# Fitting a Nanobody to an OmpL47-Type Domain, One Replacement at a Time

The target is an OmpL47-type beta-barrel domain-containing protein from Actinomycetes; the sequence used may be only one domain of it. The binder is a nanobody of 125 residues. Every structure and every outcome below was computed by a predictive model, not measured, so read each as a reasonable guess.

Target: MSVTESGAHTFAYRATDRAGNTSPVATLRFTVVSPEDDTTLPQVAAALTGTQDWAWNYVGSATVTLTASDVGSGLDKVEYSLDGQPFAVYTKPLKVDQPGAHVLSYRATDKAGNMVVGTAPFMIVEPAAE

Starting binder: QVQLVESGGGVVQPGRSLRLSCAASGSISDLFWMGWYRQAPGKQRELVASIIVRFGIINYADSVKGRFTISRDNSKNTMYLQMNSLKPEDTAVYYCYALLARPLGPGTYRGKEYWGQGTQVTVSS

In silico complex, binder last:
Amino acid sequence: MSVTESGAHTFAYRATDRAGNTSPVATLRFTVVSPEDDTTLPQVAAALTGTQDWAWNYVGSATVTLTASDVGSGLDKVEYSLDGQPFAVYTKPLKVDQPGAHVLSYRATDKAGNMVVGTAPFMIVEPAAE
Amino acid sequence: QVQLVESGGGVVQPGRSLRLSCAASGSISDLFWMGWYRQAPGKQRELVASIIVRFGIINYADSVKGRFTISRDNSKNTMYLQMNSLKPEDTAVYYCYALLARPLGPGTYRGKEYWGQGTQVTVSS
């Protein structure tokens, strides 16, 4: 099934298993955007992963993964700035291993020039000495 | 709409100082990230100094650390770059940069970039 008309849409659905049991009705709400109507902002999110201590500090290093999409005009670029350094194009996950407090700034820009910005503060601590 | 206007550039002898100003006008309440860039002839534009406004975090390029100081005067909506102990290698056009991040909802911000016109700094004897 495809929906090509611009605007907000609501889709209600339910699942039936092979024994005939049905789930409650669920609602999916979504928007279709035509190329002529591209005021839709891109989406961007940062995920930080790594070993954490009891205080949620990253031990040794943290890996930053950015994910981005744009349903309108399409994604142009994804960029990041660590601790105020120049914005650089994101192409693969980043490993950050310098001890101390950090602030990641990140952004996604679509081909129409719309931009979304985010920040992620985090802390890296050295592994405990034996 | 935001406009950035640089001033304070000029010709100075090595070892002297200059102070650049970047005056911001318009709707600047959502300033997120500000900086000074420079571009020498035949070279790529490089970040000289930056401030992450929300966190007060300042970054300097290694080539200027200890000689240059970035600061802001919130009452005048003005960012400054104090450039001490100037060297011929500091010769460039200096640009003011601002990134605004206006809230749209939880965790979502609309970003807008602004650049100044540039001001020439020439360090020569």
């Amino acid at each position: 099934m495809s929906v090509t008309e611009s605007g907000a849409h609501t889709f209600a659905y339910r699942a039936t298993d092979r024994a005939g049991n049905t789930s409650p009705v669920a609602t999916l709400r979504f928007t279709v955007v035509s190329p002529e109507d591209d005021t839709t902002l891109p989406q961007v999110a940062a995920a930080l992963t790594g070993t954490q201590d009891w205080a949620w500090n990253y031990v040794g290093s943290a890996t930053v993964t950015l994910t981005a999409s744009d349903v309108g005009s399409g994604l142009d670029k994804v960029e990041y700035s660590l601790d105020g350094q120049p914005f650089a194009v994101y192409t693969k996950p980043l490993k950050v291993d310098q001890p101390g407090a950090h602030v990641l700034s990140y952004r996604a820009t679509d081909k129409a020039g719309n931009m979304v910005v985010g920040t992620a503060p985090f802390m890296i601590v050295e592994p405990a000495a034996e | 709409q935001v406009q950035l206007v640089e001033s304070g550039g000029g010709v100075v002898q090595p070892g002297r100082s200059l102070r650049l100003s970047c005056a911001a006008s318009g709707s600047i309440s959502d300033l997120f990230w500000m900086g000074w860039y420079r571009q020498a002839p035949g070279k790529q534009r490089e970040l000289v100094a930056s401030i992450i406004v929300r966190f007060g975090i300042i970054n300097y390029a290694d080539s200027v650390k200890g000689r240059f100081t970035i600061s802001r005067d919130n009452s005048k909506n003005t960012m400054y770059l104090q450039m001490n102990s100037l060297k011929p290698e500091d010769t460039a056009v200096y640009y003011c940069y601002a990134l605004l991040a206006r809230p749209l909802g939880p965790g979502t911000y609309r970003g807008k970039e602004y650049w100044g016109q540039g001001t020439q700094v020439t360090v020569s004897s």

Residues are numbered sequentially along each chain, not by an antibody scheme.

In its modelled pose, the starting nanobody uses all three of its loops. In CDR1, Phe32 lies against the target's Ser105, Val117 and Thr119, while Trp33 covers Gly84 and Phe87. CDR2 sits over the target loop around Asp83, Gly84 and Gln85, with Ile52, Phe55 and Ile57 all reaching the target's Val103. CDR3 runs beside a target strand: Tyr109 and Gly111 form backbone-to-backbone hydrogen bonds with Val117 and Met115, and Glu113 makes a salt bridge with Arg107. Each trial below changed the best design so far, called the running best.

## 1. Met34→Val

Against the running best, Met34→Val is predicted to leave the binder a better binder. Residue 34 is in CDR1, but neither the old side chain nor the new one held any steady contact with the target. The contacts therefore don't explain the gain. An indirect effect within the nanobody is possible, since valine is the more compact side chain. The replacement was carried forward.

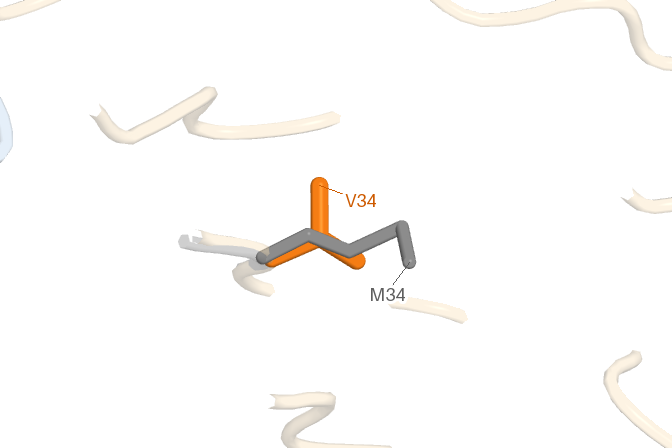
Met34→Val, with the old side chain in gray and the new one in orange; no target residue is close enough to be drawn. Throughout, dashed lines are the polar contacts of just the one model drawn; the description keeps to bonds found in a majority of the models.

## 2. Ile52→Asp, Phe55→Gly and Gly111→Gln

Note: this trio is expected to weaken the complex with the target. In CDR2, Ile52 had packed against the target's Asp83, Gly84 and Val103, and Phe55 against Val103, Thr119 and Pro121. In the new model the binder sat differently. Asp52 hydrogen-bonded to the backbone of the target's Ala101, Gly55 touched nothing steadily, and Gln111 in CDR3 lay on Pro121 in place of glycine's backbone bond with Met115. The likely reason is the loss of two greasy side chains from a greasy patch, though the trial can't separate the three changes. The running best stayed as it was.

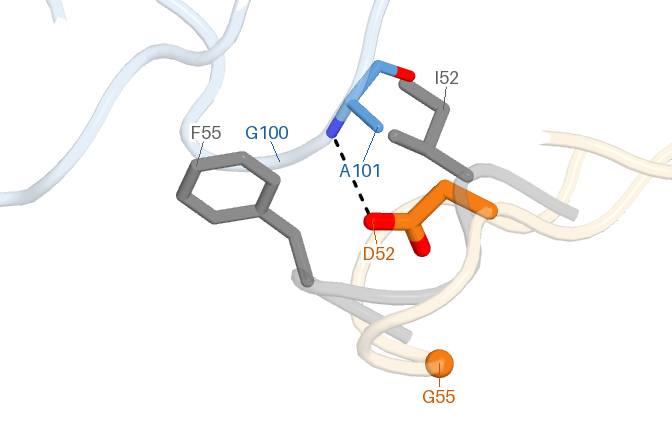
Ile52→Asp and Phe55→Gly near the target's Gly100 and Ala101, with the old binder laid onto the new pose.

## 3. Arg102→Val and Pro103→Leu

Per the model, Arg102→Val with Pro103→Leu probably enhances recognition of the target. Both positions are in CDR3, and neither had a steady target contact before or after. The contacts offer no explanation, and the pair can't be split to say which one helped. Both replacements joined Val34 in the running best.

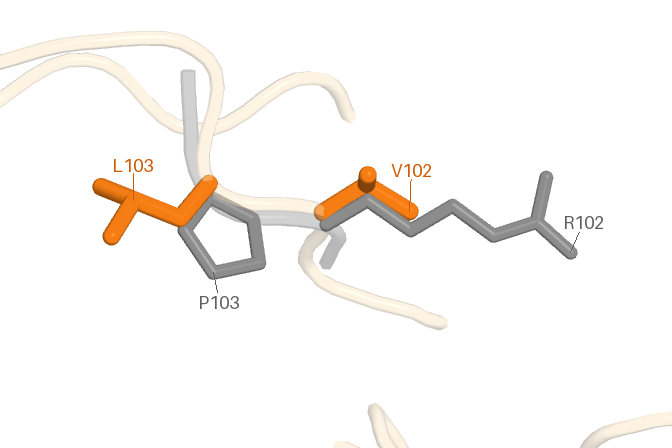
Arg102→Val and Pro103→Leu in CDR3; no target residue is close enough to be drawn.

## 4. Tyr109→Phe and Arg110→Lys

Tyr109→Phe and Arg110→Lys in the binder: likely on par with the running best. Phe109 kept the backbone-to-backbone hydrogen bond with the target's Val117, and Lys110 still packed against Leu41. Both replacements were conservative: one aromatic ring for another, and one long, positively charged chain for another. That probably explains the tie. Neither was carried forward.

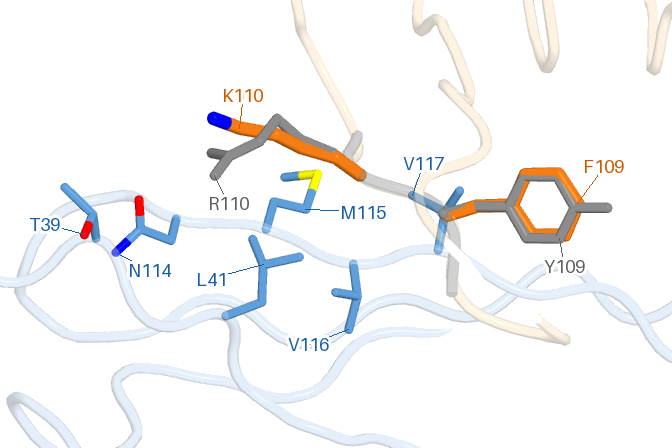
Tyr109→Phe and Arg110→Lys beside the target's Leu41, Met115 and Val117.

## 5. Ser50→Thr, Phe55→Trp and Arg110→Ser

Against the running best, this trio is predicted to leave a much poorer binder. Thr50 kept serine's hydrogen bond to the backbone of the target's Gly84, and Trp55 held Val103 and Pro121 while adding Thr119. Ser110, however, made only marginal contact with Leu41, where arginine had packed steadily. Elsewhere, Trp33 lost a hydrogen bond to Ser81 and Ile57 its packing on Asp83. Serine is probably too short to replace arginine here, but the three changes came together, so the blame can't be assigned. The running best was kept.

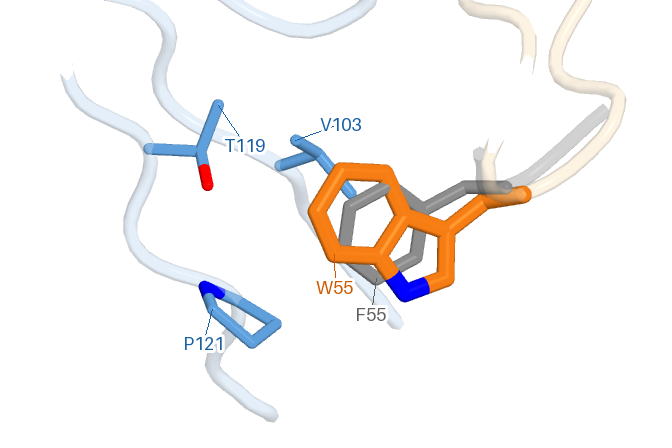
Phe55→Trp over the target's Val103, Thr119 and Pro121.

## 6. Arg110→Tyr and Glu113→Lys

Note: Arg110→Tyr with Glu113→Lys is expected to weaken the complex with the target severely. Before the change, Arg110 packed on the target's Leu41, while Glu113 formed a salt bridge with Arg107 and lay against Met115. Afterward the model could not place the binder with any confidence, so there are no new contacts to interpret. Lysine would set a positive charge against Arg107's, a plausible reason for the failure, though tyrosine may have contributed. Neither change was kept.

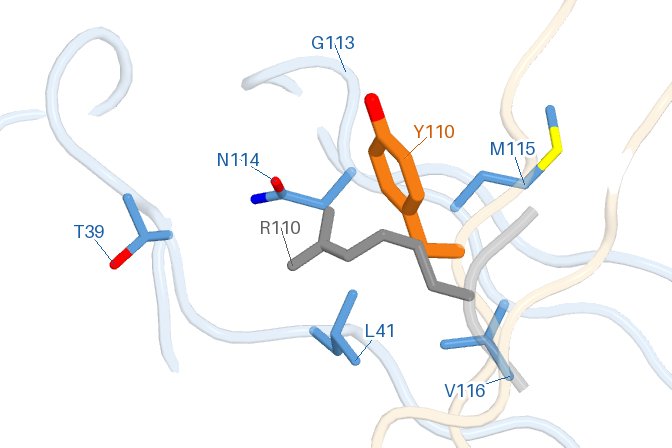
Arg110→Tyr near the target's Leu41 and Met115, with the variant laid onto the earlier design's pose.

## 7. Gly111→Phe and Glu113→Asp

Per the model, Gly111→Phe with Glu113→Asp probably impairs recognition of the target, and by a wide margin. Gly111 had paired backbone to backbone with the target's Met115, next to the salt bridge from Glu113 to Arg107. No trustworthy placement emerged for the variant. Aspartate keeps the negative charge, so the bulk of phenylalanine where glycine had been is a reasonable suspect, but aspartate's shorter reach can't be excluded. The running best was unchanged.

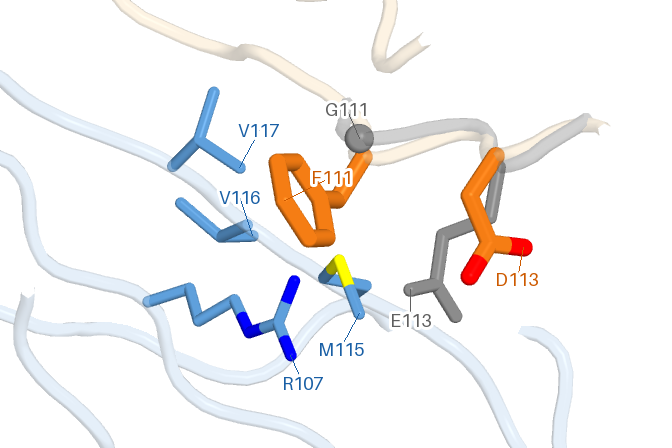
Gly111→Phe and Glu113→Asp near the target's Arg107 and Met115, with the variant laid onto the earlier design's pose.

## 8. Tyr97→Glu, Arg110→Lys and Gly111→Leu

Tyr97→Glu, Arg110→Lys and Gly111→Leu in the binder: likely a far poorer binder than the running best. Tyr97 had hydrogen-bonded to the target's Arg107, a residue that glutamate's negative charge might have been expected to suit. Yet the model gave no reliable pose, leaving that idea untested. Lysine at 110 had been tolerated in trial 4, which makes it a less likely culprit than the other two. None was carried forward.

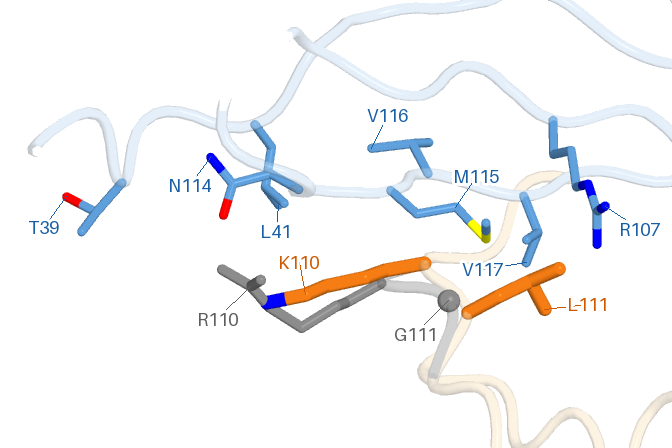
Arg110→Lys and Gly111→Leu near the target's Leu41 and Met115, with the variant laid onto the earlier design's pose.

## 9. Tyr109→Lys and Gly111→Leu

Against the running best, Tyr109→Lys with Gly111→Leu is predicted to leave a far poorer binder. These two CDR3 positions supplied the backbone-to-backbone hydrogen bonds to the target's Val117 and Met115. Again the binder could not be positioned dependably. A side chain on residue 111 may crowd the strand pairing, but lysine at 109 changed too, and the pair can't be untangled. The running best stood.

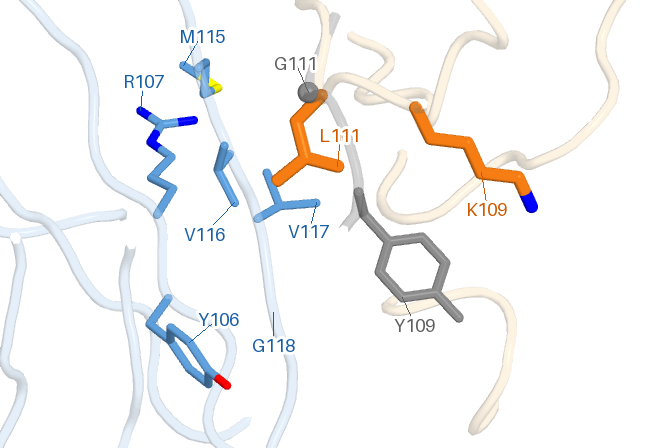
Tyr109→Lys and Gly111→Leu near the target's Met115 and Val117, with the variant laid onto the earlier design's pose.

## 10. Trp33→Glu

Note: Trp33→Glu is expected to weaken the complex with the target greatly. In CDR1, Trp33 had hydrogen-bonded to the target's Ser81 and packed on Gly84 and Phe87. Glu33 only grazed Phe87. Nearby, Ser50 lost its hydrogen bond to Gly84's backbone and Ile52 its packing on Asp83 and Val103, while Phe55 picked up Thr119. A small, charged side chain is probably a poor substitute for a broad aromatic one against Phe87. This was a single change, so the loss belongs to it. Trp33 stayed.

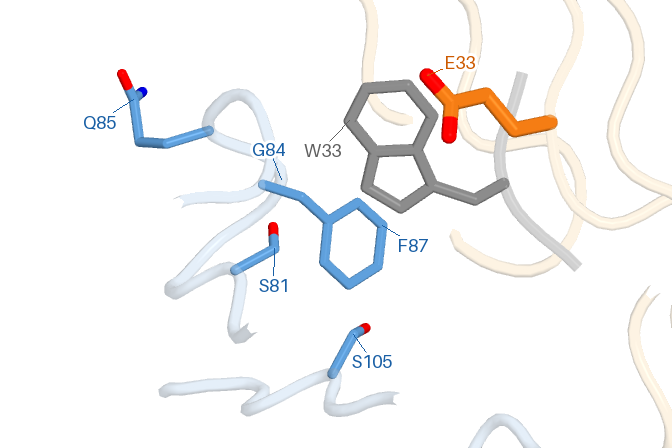
Trp33→Glu near the target's Ser81, Gly84 and Phe87.

## 11. Ile52→Tyr, Phe55→Asp and Ile57→Val

Per the model, this CDR2 trio probably impairs recognition of the target. Tyr52 gained a hydrogen bond to the target's Ser105 and stayed on Gly84, but gave up Asp83 and Val103. Asp55 lost phenylalanine's packing on Val103 and Pro121, and Val57 made only faint contact with Asp83 and Gly84. Trp33 and Ser50 also lost hydrogen bonds. The few new contacts elsewhere evidently didn't compensate, probably because a charged aspartate can't replace phenylalanine's greasy surface. The running best was retained.

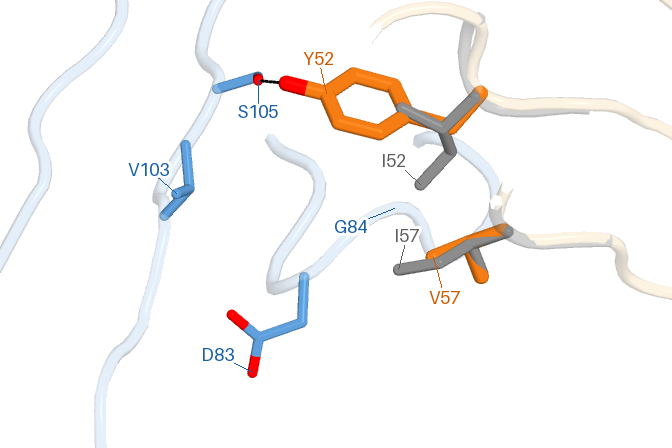
Ile52→Tyr and Ile57→Val near the target's Asp83, Gly84, Val103 and Ser105, with the old binder laid onto the new pose.

## 12. Ile52→Asn, Phe55→Ser and Asn59→Leu

Ile52→Asn, Phe55→Ser and Asn59→Leu in the binder: likely a far poorer binder than the running best. Asn52 and Ser55 held no steady contact, whereas the residues they replaced had both packed on the target's Val103. Leu59 still lay on Gly84 and Gln85 but lost asparagine's hydrogen bond to Gly84's backbone. Small polar groups probably suit Val103 badly, though the share of each change is unknown. None was kept.

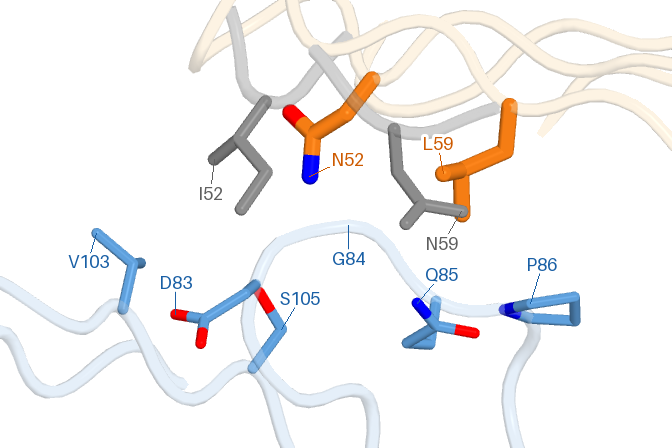
Ile52→Asn and Asn59→Leu near the target's Asp83, Gly84, Gln85 and Val103.

## 13. Thr108→Tyr

Against the running best, Thr108→Tyr is predicted to leave the binder a poorer binder. Thr108, in CDR3, had made only slight contact with the target's Leu41, and Tyr108 packed on Val116 instead. On contacts alone this looks like a gain, so they don't explain the result. Threonine was kept.

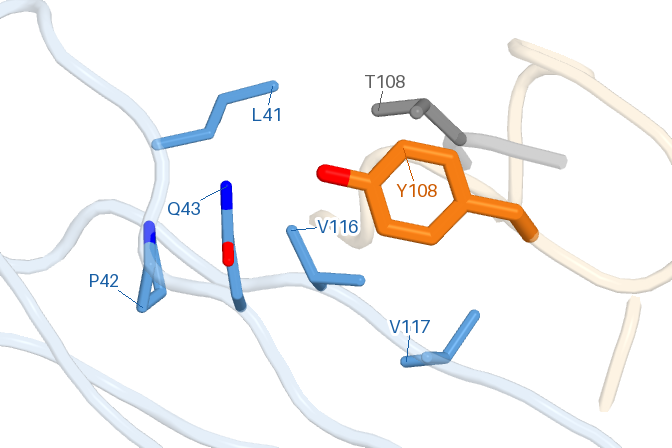
Thr108→Tyr near the target's Leu41 and Val116.

## 14. Gly107→Asn

Note: Gly107→Asn is expected to leave the strength of the complex with the target about the same. Gly107, in CDR3, had no steady contact. Asn107 formed hydrogen bonds to the target's Tyr106 and Thr119, including one to Thr119's backbone, and Phe55 gained packing on Thr119. The polar side chain found partners, yet the contacts don't show why no benefit followed. Glycine remained in the running best.

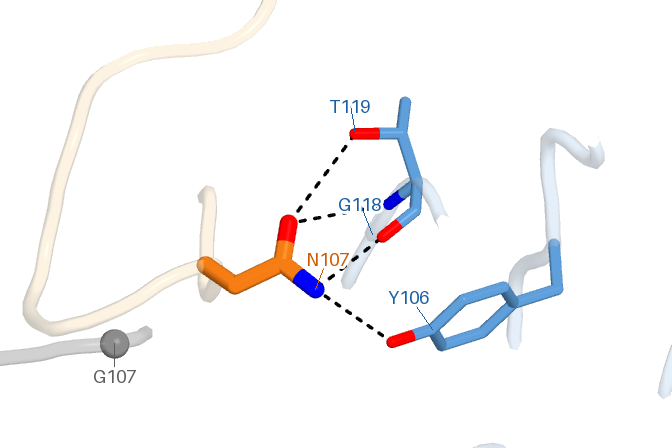
Gly107→Asn near the target's Tyr106, Gly118 and Thr119, with the old binder laid onto the new pose.

## 15. Trp33→Ile and Arg110→Ile

Per the model, Trp33→Ile with Arg110→Ile probably impairs recognition of the target, again by a wide margin. Ile33 still packed on the target's Phe87 but lost Ser81 and Gly84, and Leu99 let go of Val117. Ile110 kept its hold on Leu41. Isoleucine is greasy but smaller than tryptophan, which probably left this area less well covered; the loss of arginine's charge may also matter. Both originals stayed.

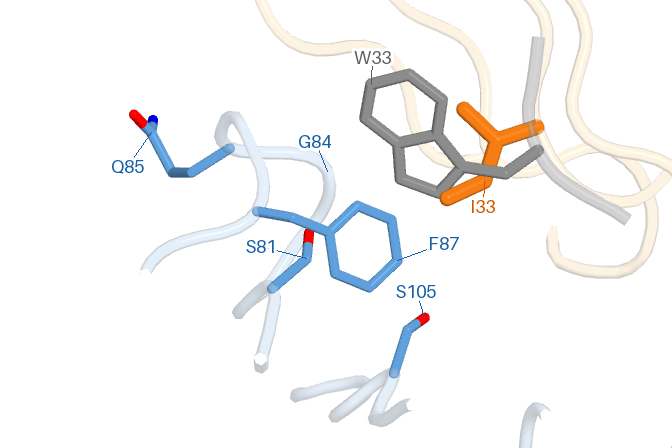
Trp33→Ile near the target's Ser81, Gly84 and Phe87.

## 16. Gly111→Met and Glu113→Arg

Gly111→Met and Glu113→Arg in the binder: likely a far poorer binder than the running best. The pair replaced both the glycine that bonded with Met115's backbone and the acid that bridged to the target's Arg107. The model reached no dependable pose. Arginine facing arginine would repel, a likely contributor, but methionine's part can't be separated. The running best was unchanged.

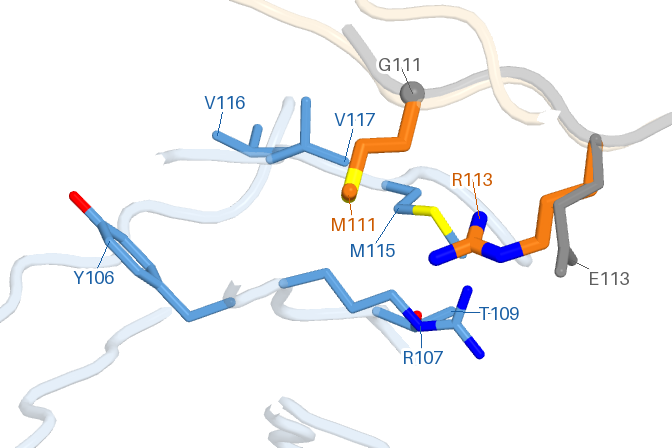
Gly111→Met and Glu113→Arg near the target's Arg107 and Met115, with the variant laid onto the earlier design's pose.

## 17. Phe32→Tyr, Phe55→Tyr and Gly107→Asn

Against the running best, this trio is predicted to leave the binder a better binder. Tyr32 stayed packed on the target's Ser105 and Thr119 and added hydrogen bonds to both. Tyr55 kept Val103 and Pro121, and gained packing and a hydrogen bond on Thr119. Asn107 again bonded to Tyr106 and to Thr119's backbone. Trp33 lost its hydrogen bond to Ser81. Tyrosine probably suits this spot because it keeps the aromatic ring while adding a polar group. Asn107 alone had made no real difference in trial 14, so the gain probably needed one or both tyrosines. All three were carried forward.

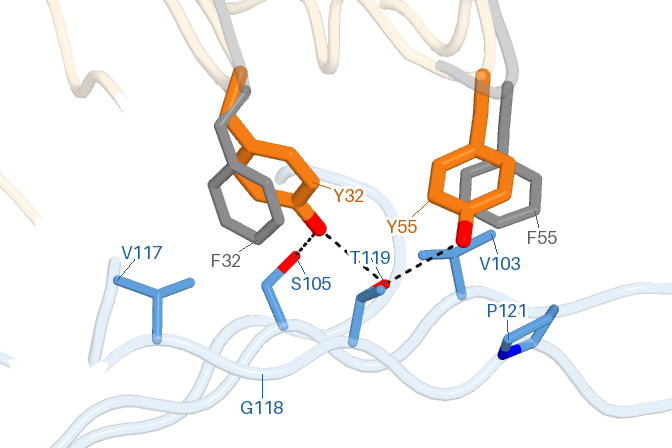
Phe32→Tyr and Phe55→Tyr near the target's Val103, Ser105, Thr119 and Pro121.

## The best design

The overall best is the design from trial 17. It carries Phe32→Tyr, Met34→Val, Phe55→Tyr, Arg102→Val, Pro103→Leu and Gly107→Asn, and is predicted to be a far better binder than the start, with a confidently modelled interface.

Final binder: QVQLVESGGGVVQPGRSLRLSCAASGSISDLYWVGWYRQAPGKQRELVASIIVRYGIINYADSVKGRFTISRDNSKNTMYLQMNSLKPEDTAVYYCYALLAVLLGPNTYRGKEYWGQGTQVTVSS

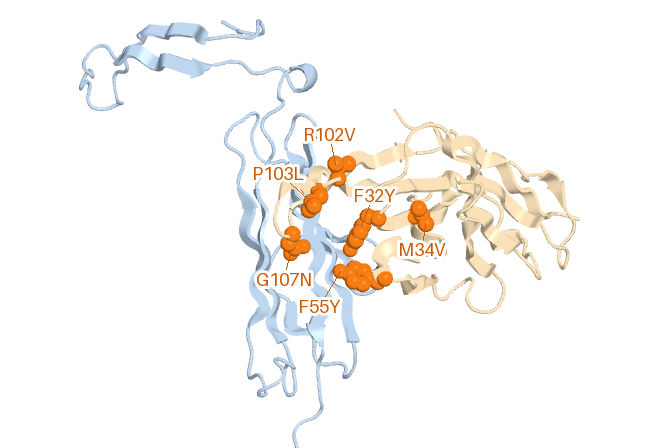
The whole final complex, with the target in pale blue, the binder in pale orange and the side chains that differ from the start as orange spheres.

## What this target wants from a binder

The predictions favor a broad aromatic at 33, over the target's Phe87. Glutamate failed there on its own, and isoleucine failed alongside another change. Tryptophan's hydrogen bond to Ser81 seems dispensable, since the best design lacks it.

At 32 and 55, they favor tyrosine, which can cover the target's surface and hydrogen-bond near Thr119. Glycine, aspartate and serine at 55 all appeared in weaker designs; so did tryptophan, though it kept its contacts. At 52, isoleucine suits Val103 and the loop at Asp83 and Gly84, and aspartate, asparagine and tyrosine all came with losses. Each of these swaps had companions, so the evidence is suggestive.

In CDR3, the safest course is to keep Gly111 and Glu113. Every set that replaced either one was predicted to do worse, although neither was tested alone. Glycine leaves room for the backbone pairing with Met115, and an acid at 113 answers Arg107, where a positive charge would be expected to clash. At 110, a long, positively charged side chain looks sound, and at 109 phenylalanine appears to serve as well as tyrosine. Asparagine at 107 is acceptable but not clearly helpful alone, and tyrosine at 108 is best avoided.

Finally, Val34, Val102 and Leu103 came with predicted gains without touching the target, a reminder that a contact list doesn't capture everything that matters.